A phenylalanine sits in a surface loop of our target, endoribonuclease L-PSP, with a leucine just before it and a run of mostly small residues just after. Around this aromatic ring lies the site we are going to explore, which also takes in a proline-rich loop and one face of a helix.

Here is the target: MPEIEVIAPHPTIPIASAVQYGDTLYVSGQLGFGADGKLVSGDCYAQSVQTLKNIRAILEKAGTSMDKVLKCTVFLANIADFPLMNRAYAAAFGTHRPARSAFQVANLPVAGGLVEIECVAAIKNAGRL

And here is the starting minibinder, 63 residues long: ESRAEKLRRMLRALFKGGQISKDQFEELISMLERGESVDKVMRRLADFPENPYVYFNVYIKLN

Predicted structure:
């Protein structure tokens, strides 16, 4: 049976960057935080670019890649920003086509957050044994 | 570049970005300077920023 592997758990808040079960990786929703720990300045496009960079870093750390993403869920502060998000999303995935849901939420969990994206990805054998 | 030097550089960026206070930054740097493990400093860092994403970004880039 596959084991649950927790990747980068937070020591006190009950969340991890990702969780692997068998050949599947579940990536926690990411927001557009840059290296200085602030949301990047700009609009939903700028925050979406950074959000997808943060997802890519988690996928690569876990041993998978953007072209293995199976499903994305996109949470928008304002549905009018969908085209800005989609431009960043299309650039980040190139020719790859994950399954996707996208919709507006009442609030995001960070002040000034315009977008949050979670994903599920395929991952090789790392959890088997 | 050692993990400790990498962490020092990232802590400096967090301080400049206002994610940790001057006192918090100095505490974490002091831990590194007296030879405390990177893992211990990371555990202490986790106590300071209110959102977990700051901690995750440092953790992912450090490892």
């Amino acid at each position: 049976m596959p084991e649950i592997e927790v990747i980068a758990p937070h020591p006190t808040i009950p969340i991890a960057s990702a969780v692997q079960y068998g050949d599947t990786l579940y990536v926690s929703g990411q927001l557009g935080f840059g290296a200085d720990g602030k949301l990047v300045s700009g609009d939903c496009y700028a925050q979406s670019v950074q959000t997808l960079k943060n997802i890519r870093a988690i996928l690569e750390k876990a041993g998978t890649s953007m072209d293995k993403v199976l499903k994305c869920t996109v949470f928008l502060a304002n549905i009018a920003d969908f085209p800005l998000m989609n431009r960043a999303y299309a650039a980040a995935f190139g020719t790859h086509r994950p399954a996707r849901s996208a919709f507006q939420v009442a609030n995001l969990p960070v002040a000034g957050g315009l977008v949050e994206i979670e994903c599920v990805a395929a991952i090789k054998n790392a959890g088997r044994l | 570049e050692s993990r400790a030097e990498k962490l020092r550089r990232m802590l400096r960026a967090l301080f400049k970005g206002g994610q940790i206070s001057k006192d918090q930054f100095e505490e974490l740097i002091s831990m590194l300077e007296r030879g405390e493990s990177v893992d211990k400093v990371m555990r202490r860092l986790a106590d300071f920023p209110e959102n977990p994403y700051v901690y995750f970004n440092v953790y992912i880039k450090l490892n």

Every structure and outcome here is computed, with predicted interface quality standing in for measured affinity. At the outset, the binder has no reliable position on the target.

## Design 1: position 19

We begin with Q to V at position 19, and computed binding goes up sharply. V19, in a binder loop, now rests against the target's G37. Glycine leaves the backbone exposed, so a compact nonpolar side chain may fit there better than a flexible, polar glutamine. We keep this mutation.

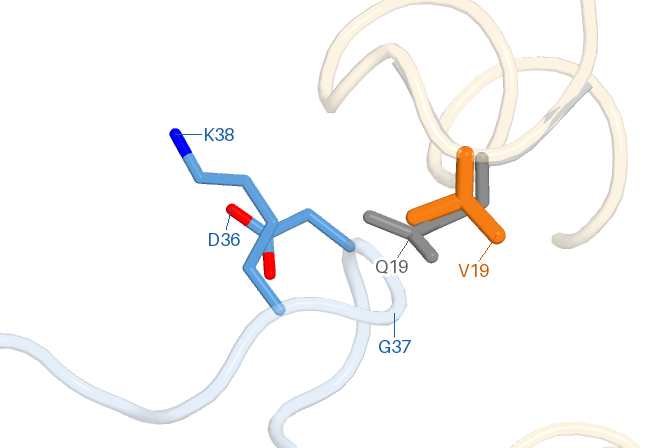
Q to V at position 19 near target D36, G37 and K38, with the old side chain gray, the new one orange and the target's residues blue. Dashes in these pictures mark polar contacts in a single prediction; some don't hold up in repeat predictions, and the text doesn't count them.

## Design 2: position 60

With I to F at position 60, computed binding goes far down. I60, on the binder's fourth helix, packs against A57, I58 and K61 of the target helix. With phenylalanine, the binder has no dependable placement, perhaps because the ring is too bulky. Isoleucine stays.

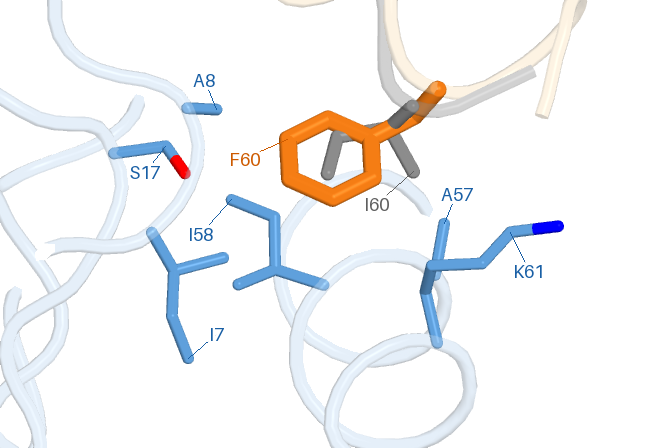
I to F at position 60, beside target A57, I58 and K61.

## Design 3: position 54

Next comes V to H at position 54, and computed binding drops steeply. V54, also on the fourth helix, touches target F33 and G37. Histidine is larger and more polar, probably a poor match for that close packing, and the binding mode becomes uncertain. We keep valine.

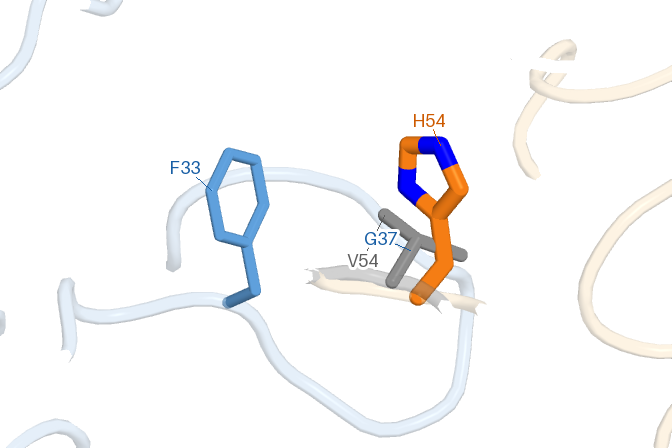
V to H at position 54, with target F33 and G37.

## Design 4: position 60

I to V at position 60 leaves computed binding about level. Valine reaches the same target residues, A57, I58 and K61, although binder N51 loses touch with target F33. The extra carbon of isoleucine seems dispensable, but with no gain, the best design so far keeps I60.

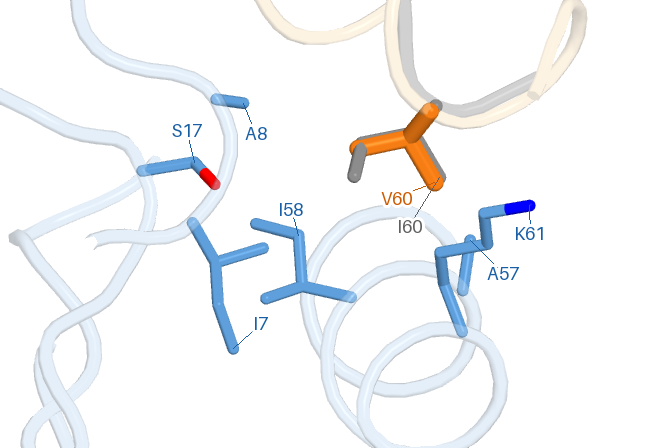
I to V at position 60, facing target A57, I58 and K61.

## Design 5: position 60

Now take I to Q at position 60. Computed binding goes down a long way. The packing on target A57, I58 and K61 gives way to an unsettled complex. Burying an amide against these carbon surfaces would cost it its hydrogen bonds to water, a plausible reason for the loss. We set it aside.

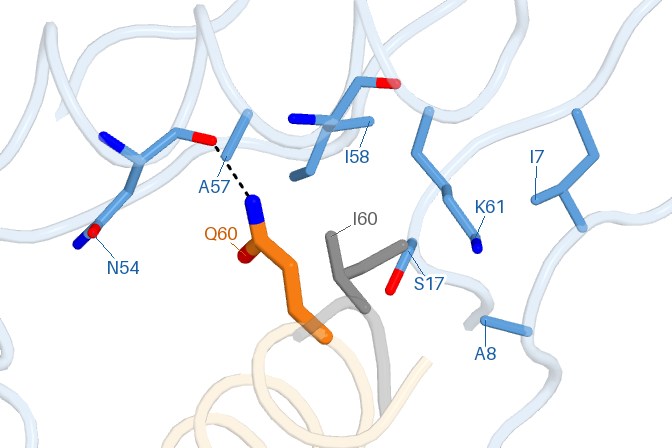
I to Q at position 60, near target N54, A57, I58 and K61.

## Design 6: positions 46, 50, 51 and 60

This design combines A to T at position 46, E to F at position 50, N to L at position 51 and I to D at position 60. Computed binding falls heavily. Beforehand, A46 meets target P11, E50 grazes I13, N51 leans on F33 and I60 sits on the target helix. Afterwards, no arrangement is convincing. A charge at position 60 is a reasonable suspect, but we cannot separate the four mutations, and none is kept.

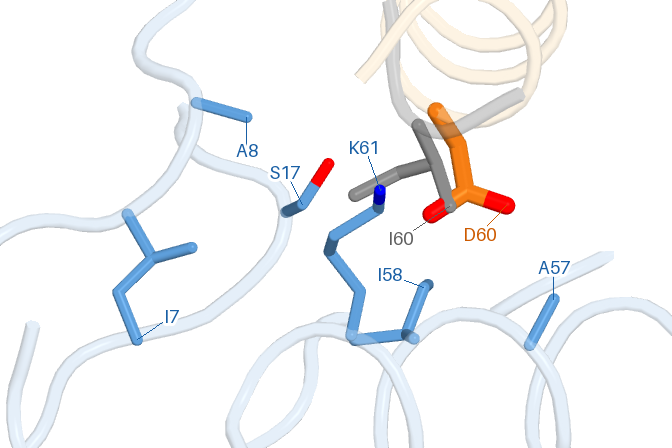
I to D at position 60, one of the combined mutations, near target A57, I58 and K61.

## Design 7: position 55

Y to L at position 55 sends computed binding sharply down. Y55, on the fourth helix, lies against target H10 and P11, whereas leucine finds no lasting partner. Binder Y59 picks up those two residues, and Y53 trades target V110 for P109. Binder N51 also loses F33, and P52 loses I15. Tyrosine's broad ring may hold the helix in register against the histidine and proline rings, and it stays.

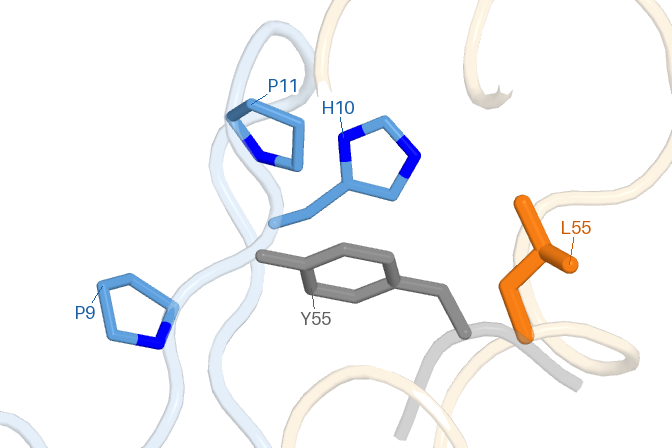
Y to L at position 55, next to target P9, H10 and P11.

## Design 8: positions 13, 53, 56 and 60

Here we have A to M at position 13, Y to L at position 53, F to L at position 56 and I to V at position 60. Computed binding goes up.

On the first helix, A13 only brushes target A35 and D36, while the longer M13 packs against them. On the fourth, Y53 touches target L31, F33 and V110, and L53 touches Q30 and F33. Position 56 shifts from target I15, A16 and S17 to H10 and A16. V60 keeps isoleucine's partners, and binder N57 loses a hydrogen bond to the backbone of target F33.

Methionine's reach may help, as may the slimmer leucines, but neither is tested alone, and V60 by itself made little difference earlier. All four mutations enter the best design so far.

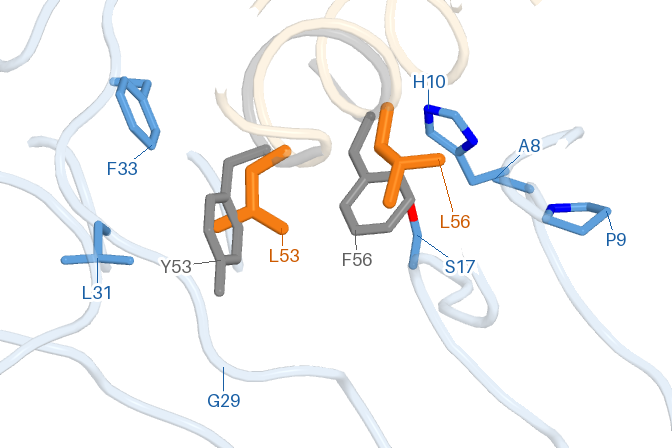
Y to L at position 53 and F to L at position 56, among target H10, S17, L31 and F33.

## Design 9: position 31

Computed binding goes down with M to R at position 31. Neither side chain, on the binder's second helix, makes steady contact with the target. Elsewhere, binder L56 gains target I15 and L53 loses Q30. Those shifts do not clearly explain the decline, and methionine remains.

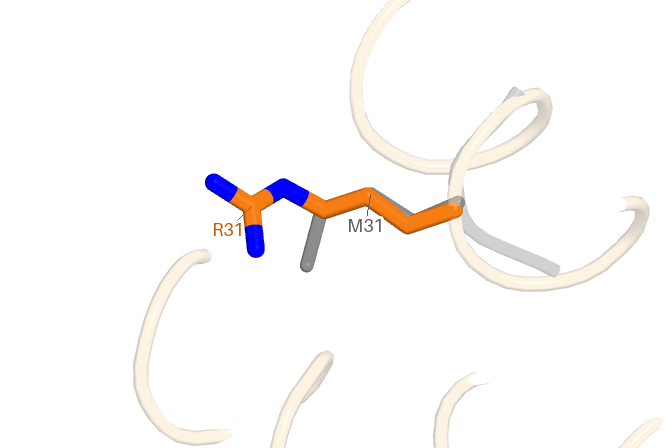
M to R at position 31, with no target residue close enough to draw.

## Design 10: position 60

For V to T at position 60, computed binding goes down steeply. Yet threonine still touches target A57, I58 and K61. It has nearly valine's shape, with a hydroxyl replacing a methyl, so the likely problem is polarity on a nonpolar patch. We stay with valine.

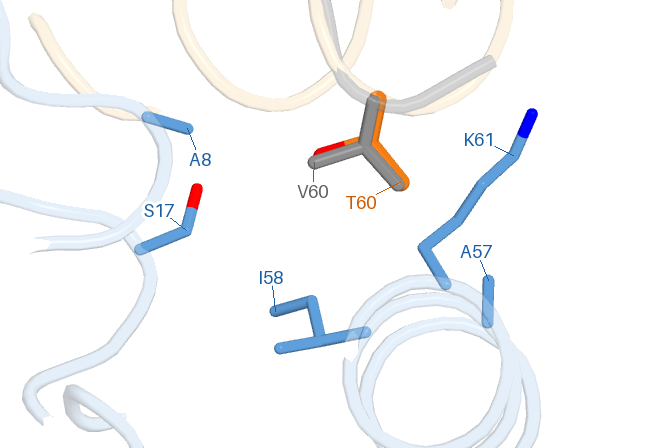
V to T at position 60, against target A57, I58 and K61.

## Design 11: position 43

R to H at position 43 lowers computed binding. Both side chains, on the binder's third helix, pack against target P11, while binder L53 loses target Q30. Arginine's length or charge might matter, though the contacts leave the reason open. R43 stays.

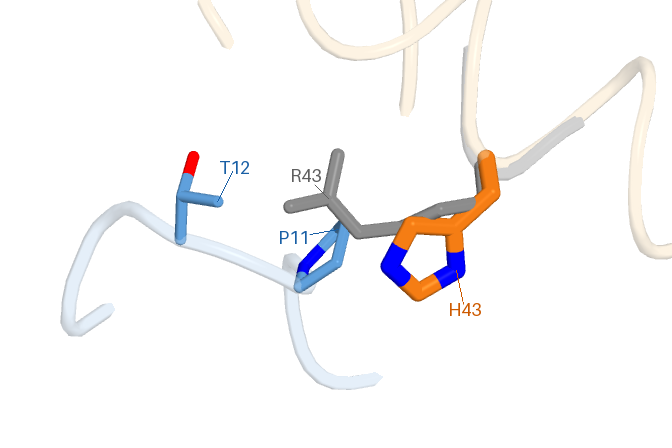
R to H at position 43, near target P11 and T12.

## Design 12: positions 14, 53, 55 and 60

Consider L to A at position 14, L to F at position 53, Y to F at position 55 and V to L at position 60. Together they take computed binding far down. The original residues touch target D36, then Q30 and F33, then H10 and P11, and finally the helix patch. The variant cannot be placed reliably. Every replacement is nonpolar, so hydrophobicity alone is apparently not enough, but no single mutation can be blamed. We discard the set.

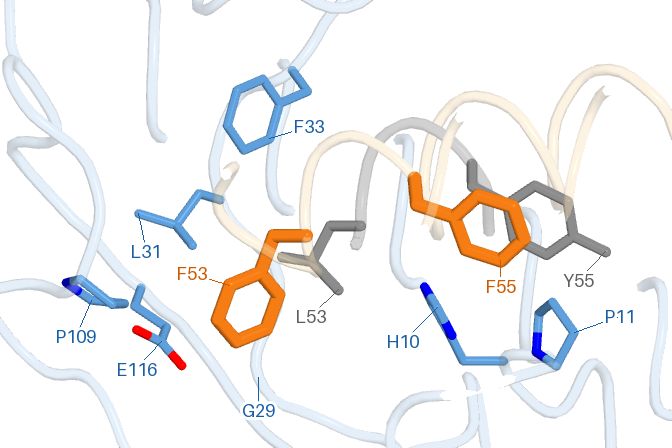
L to F at position 53 and Y to F at position 55, near target H10, P11, L31 and F33.

## Design 13: position 14

We try L to R at position 14, and computed binding plunges. L14, on the first helix, packs against target D36. Arginine might seem a natural partner for aspartate, but the complex loses its defined arrangement. Leucine may supply snug packing, or support the binder's fold, in a way arginine cannot. We retain it.

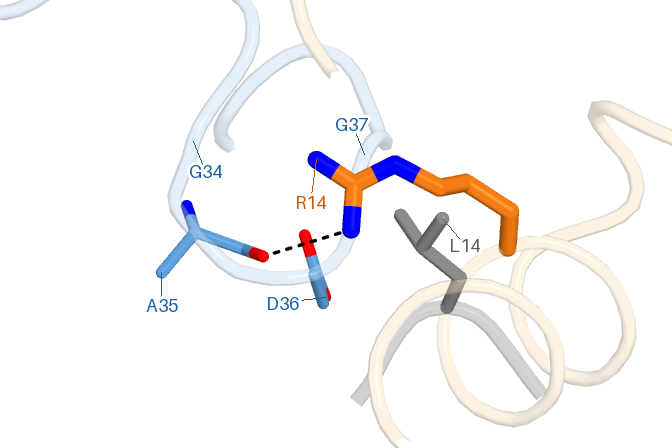
L to R at position 14, by target A35, D36 and G37.

## Design 14: position 51

After N to I at position 51, computed binding is much lower. N51 touches target F33 from the loop leading into the fourth helix, and with isoleucine the placement becomes doubtful. Asparagine often caps the start of a helix, a job isoleucine does poorly, so local structure may be at stake. N51 is kept.

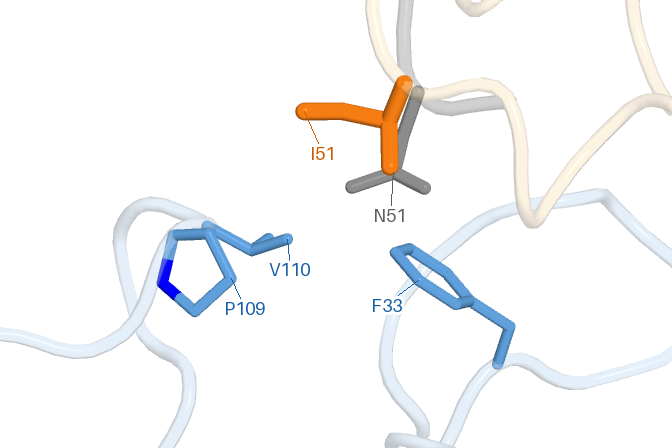
N to I at position 51, near target F33, P109 and V110.

## Design 15: position 52

P to N at position 52 brings a large fall in computed binding. P52 starts the fourth helix and nestles among target H10, I13 and I15. With asparagine, no clear binding mode emerges. Proline probably provides both a rigid backbone and a nonpolar ring for the isoleucines, and we hold on to it.

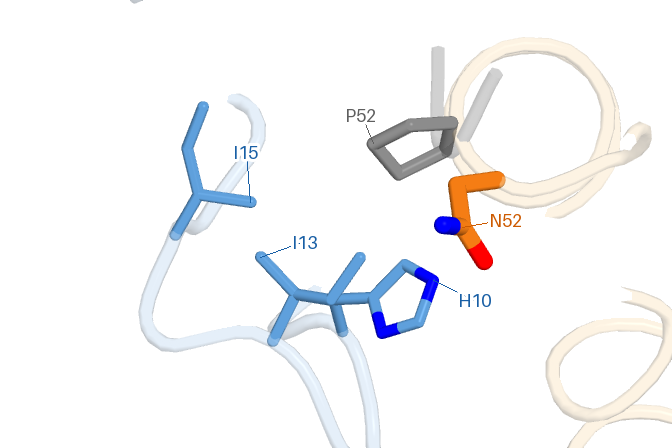
P to N at position 52, among target H10, I13 and I15.

## Design 16: position 13

With M to N at position 13, computed binding goes down markedly. M13 packs on target A35 and D36, while the shorter, polar asparagine leaves the complex unresolved. This suggests that methionine matters here, without proving that it drove the earlier gain. It stays.

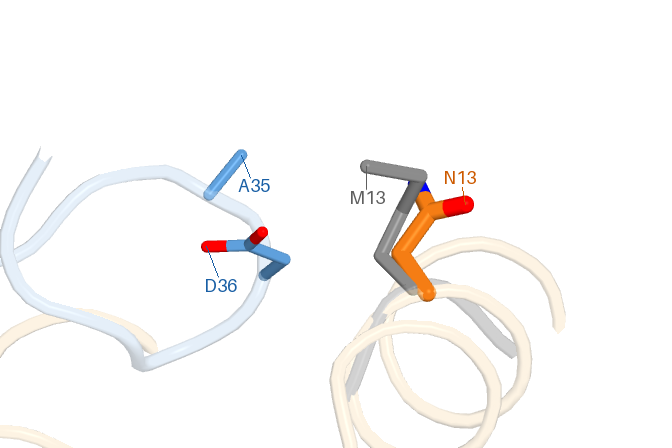
M to N at position 13, with the variant laid onto the earlier design's pose beside target A35 and D36.

## Design 17: position 49

P to V at position 49 raises computed binding. Neither residue keeps a steady contact with the target, so direct packing offers no explanation. Removing proline might let this binder loop seat the fourth helix more comfortably. We keep the mutation.

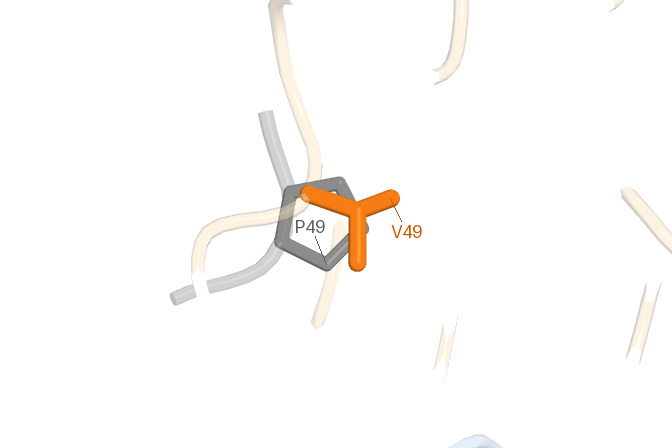
P to V at position 49, with no target residue near enough to draw.

## What the target asks for

That gives us the best design overall: ESRAEKLRRMLRMLFKGGVISKDQFEELISMLERGESVDKVMRRLADFVENPLVYLNVYVKLN

It carries M13, V19, V49, L53, L56 and V60. Its computed binding is far above that of the start, and its interface is predicted with confidence.

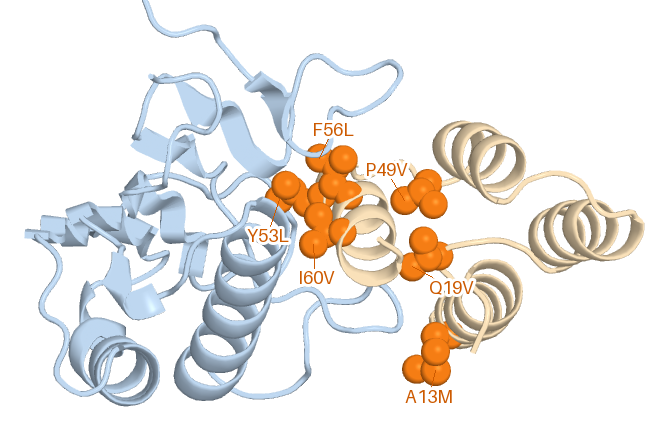
The final complex, with the target pale blue, the binder pale orange and side chains that differ from the start as orange spheres.

The predictions favor a largely nonpolar interface carried by the binder's fourth helix. Around target F33, they favor N51 and a compact V54, accompanied by L53. Against the proline-rich loop, they favor rigid P52 and aromatic Y55, with A46 on target P11 and L56 on A8, H10 and A16. Binder Y59 spans target A8 and K61. At position 60, a small, branched hydrocarbon, valine or isoleucine, suits target A57, I58 and K61.

Beyond that helix, the predictions favor a long nonpolar M13 over target A35 and D36, and a compact V19 over G37. They also prefer L14, M31, R43 and V49 to the alternatives tried, for less certain reasons.

They argue against polar groups or a bulky ring at position 60, polar replacements at 13, 52 and 54, isoleucine at 51, and leucine in place of the ring at 55. Nor does a nearby aspartate make arginine a good choice at 14. What these predictions reward is a close match in both shape and polarity.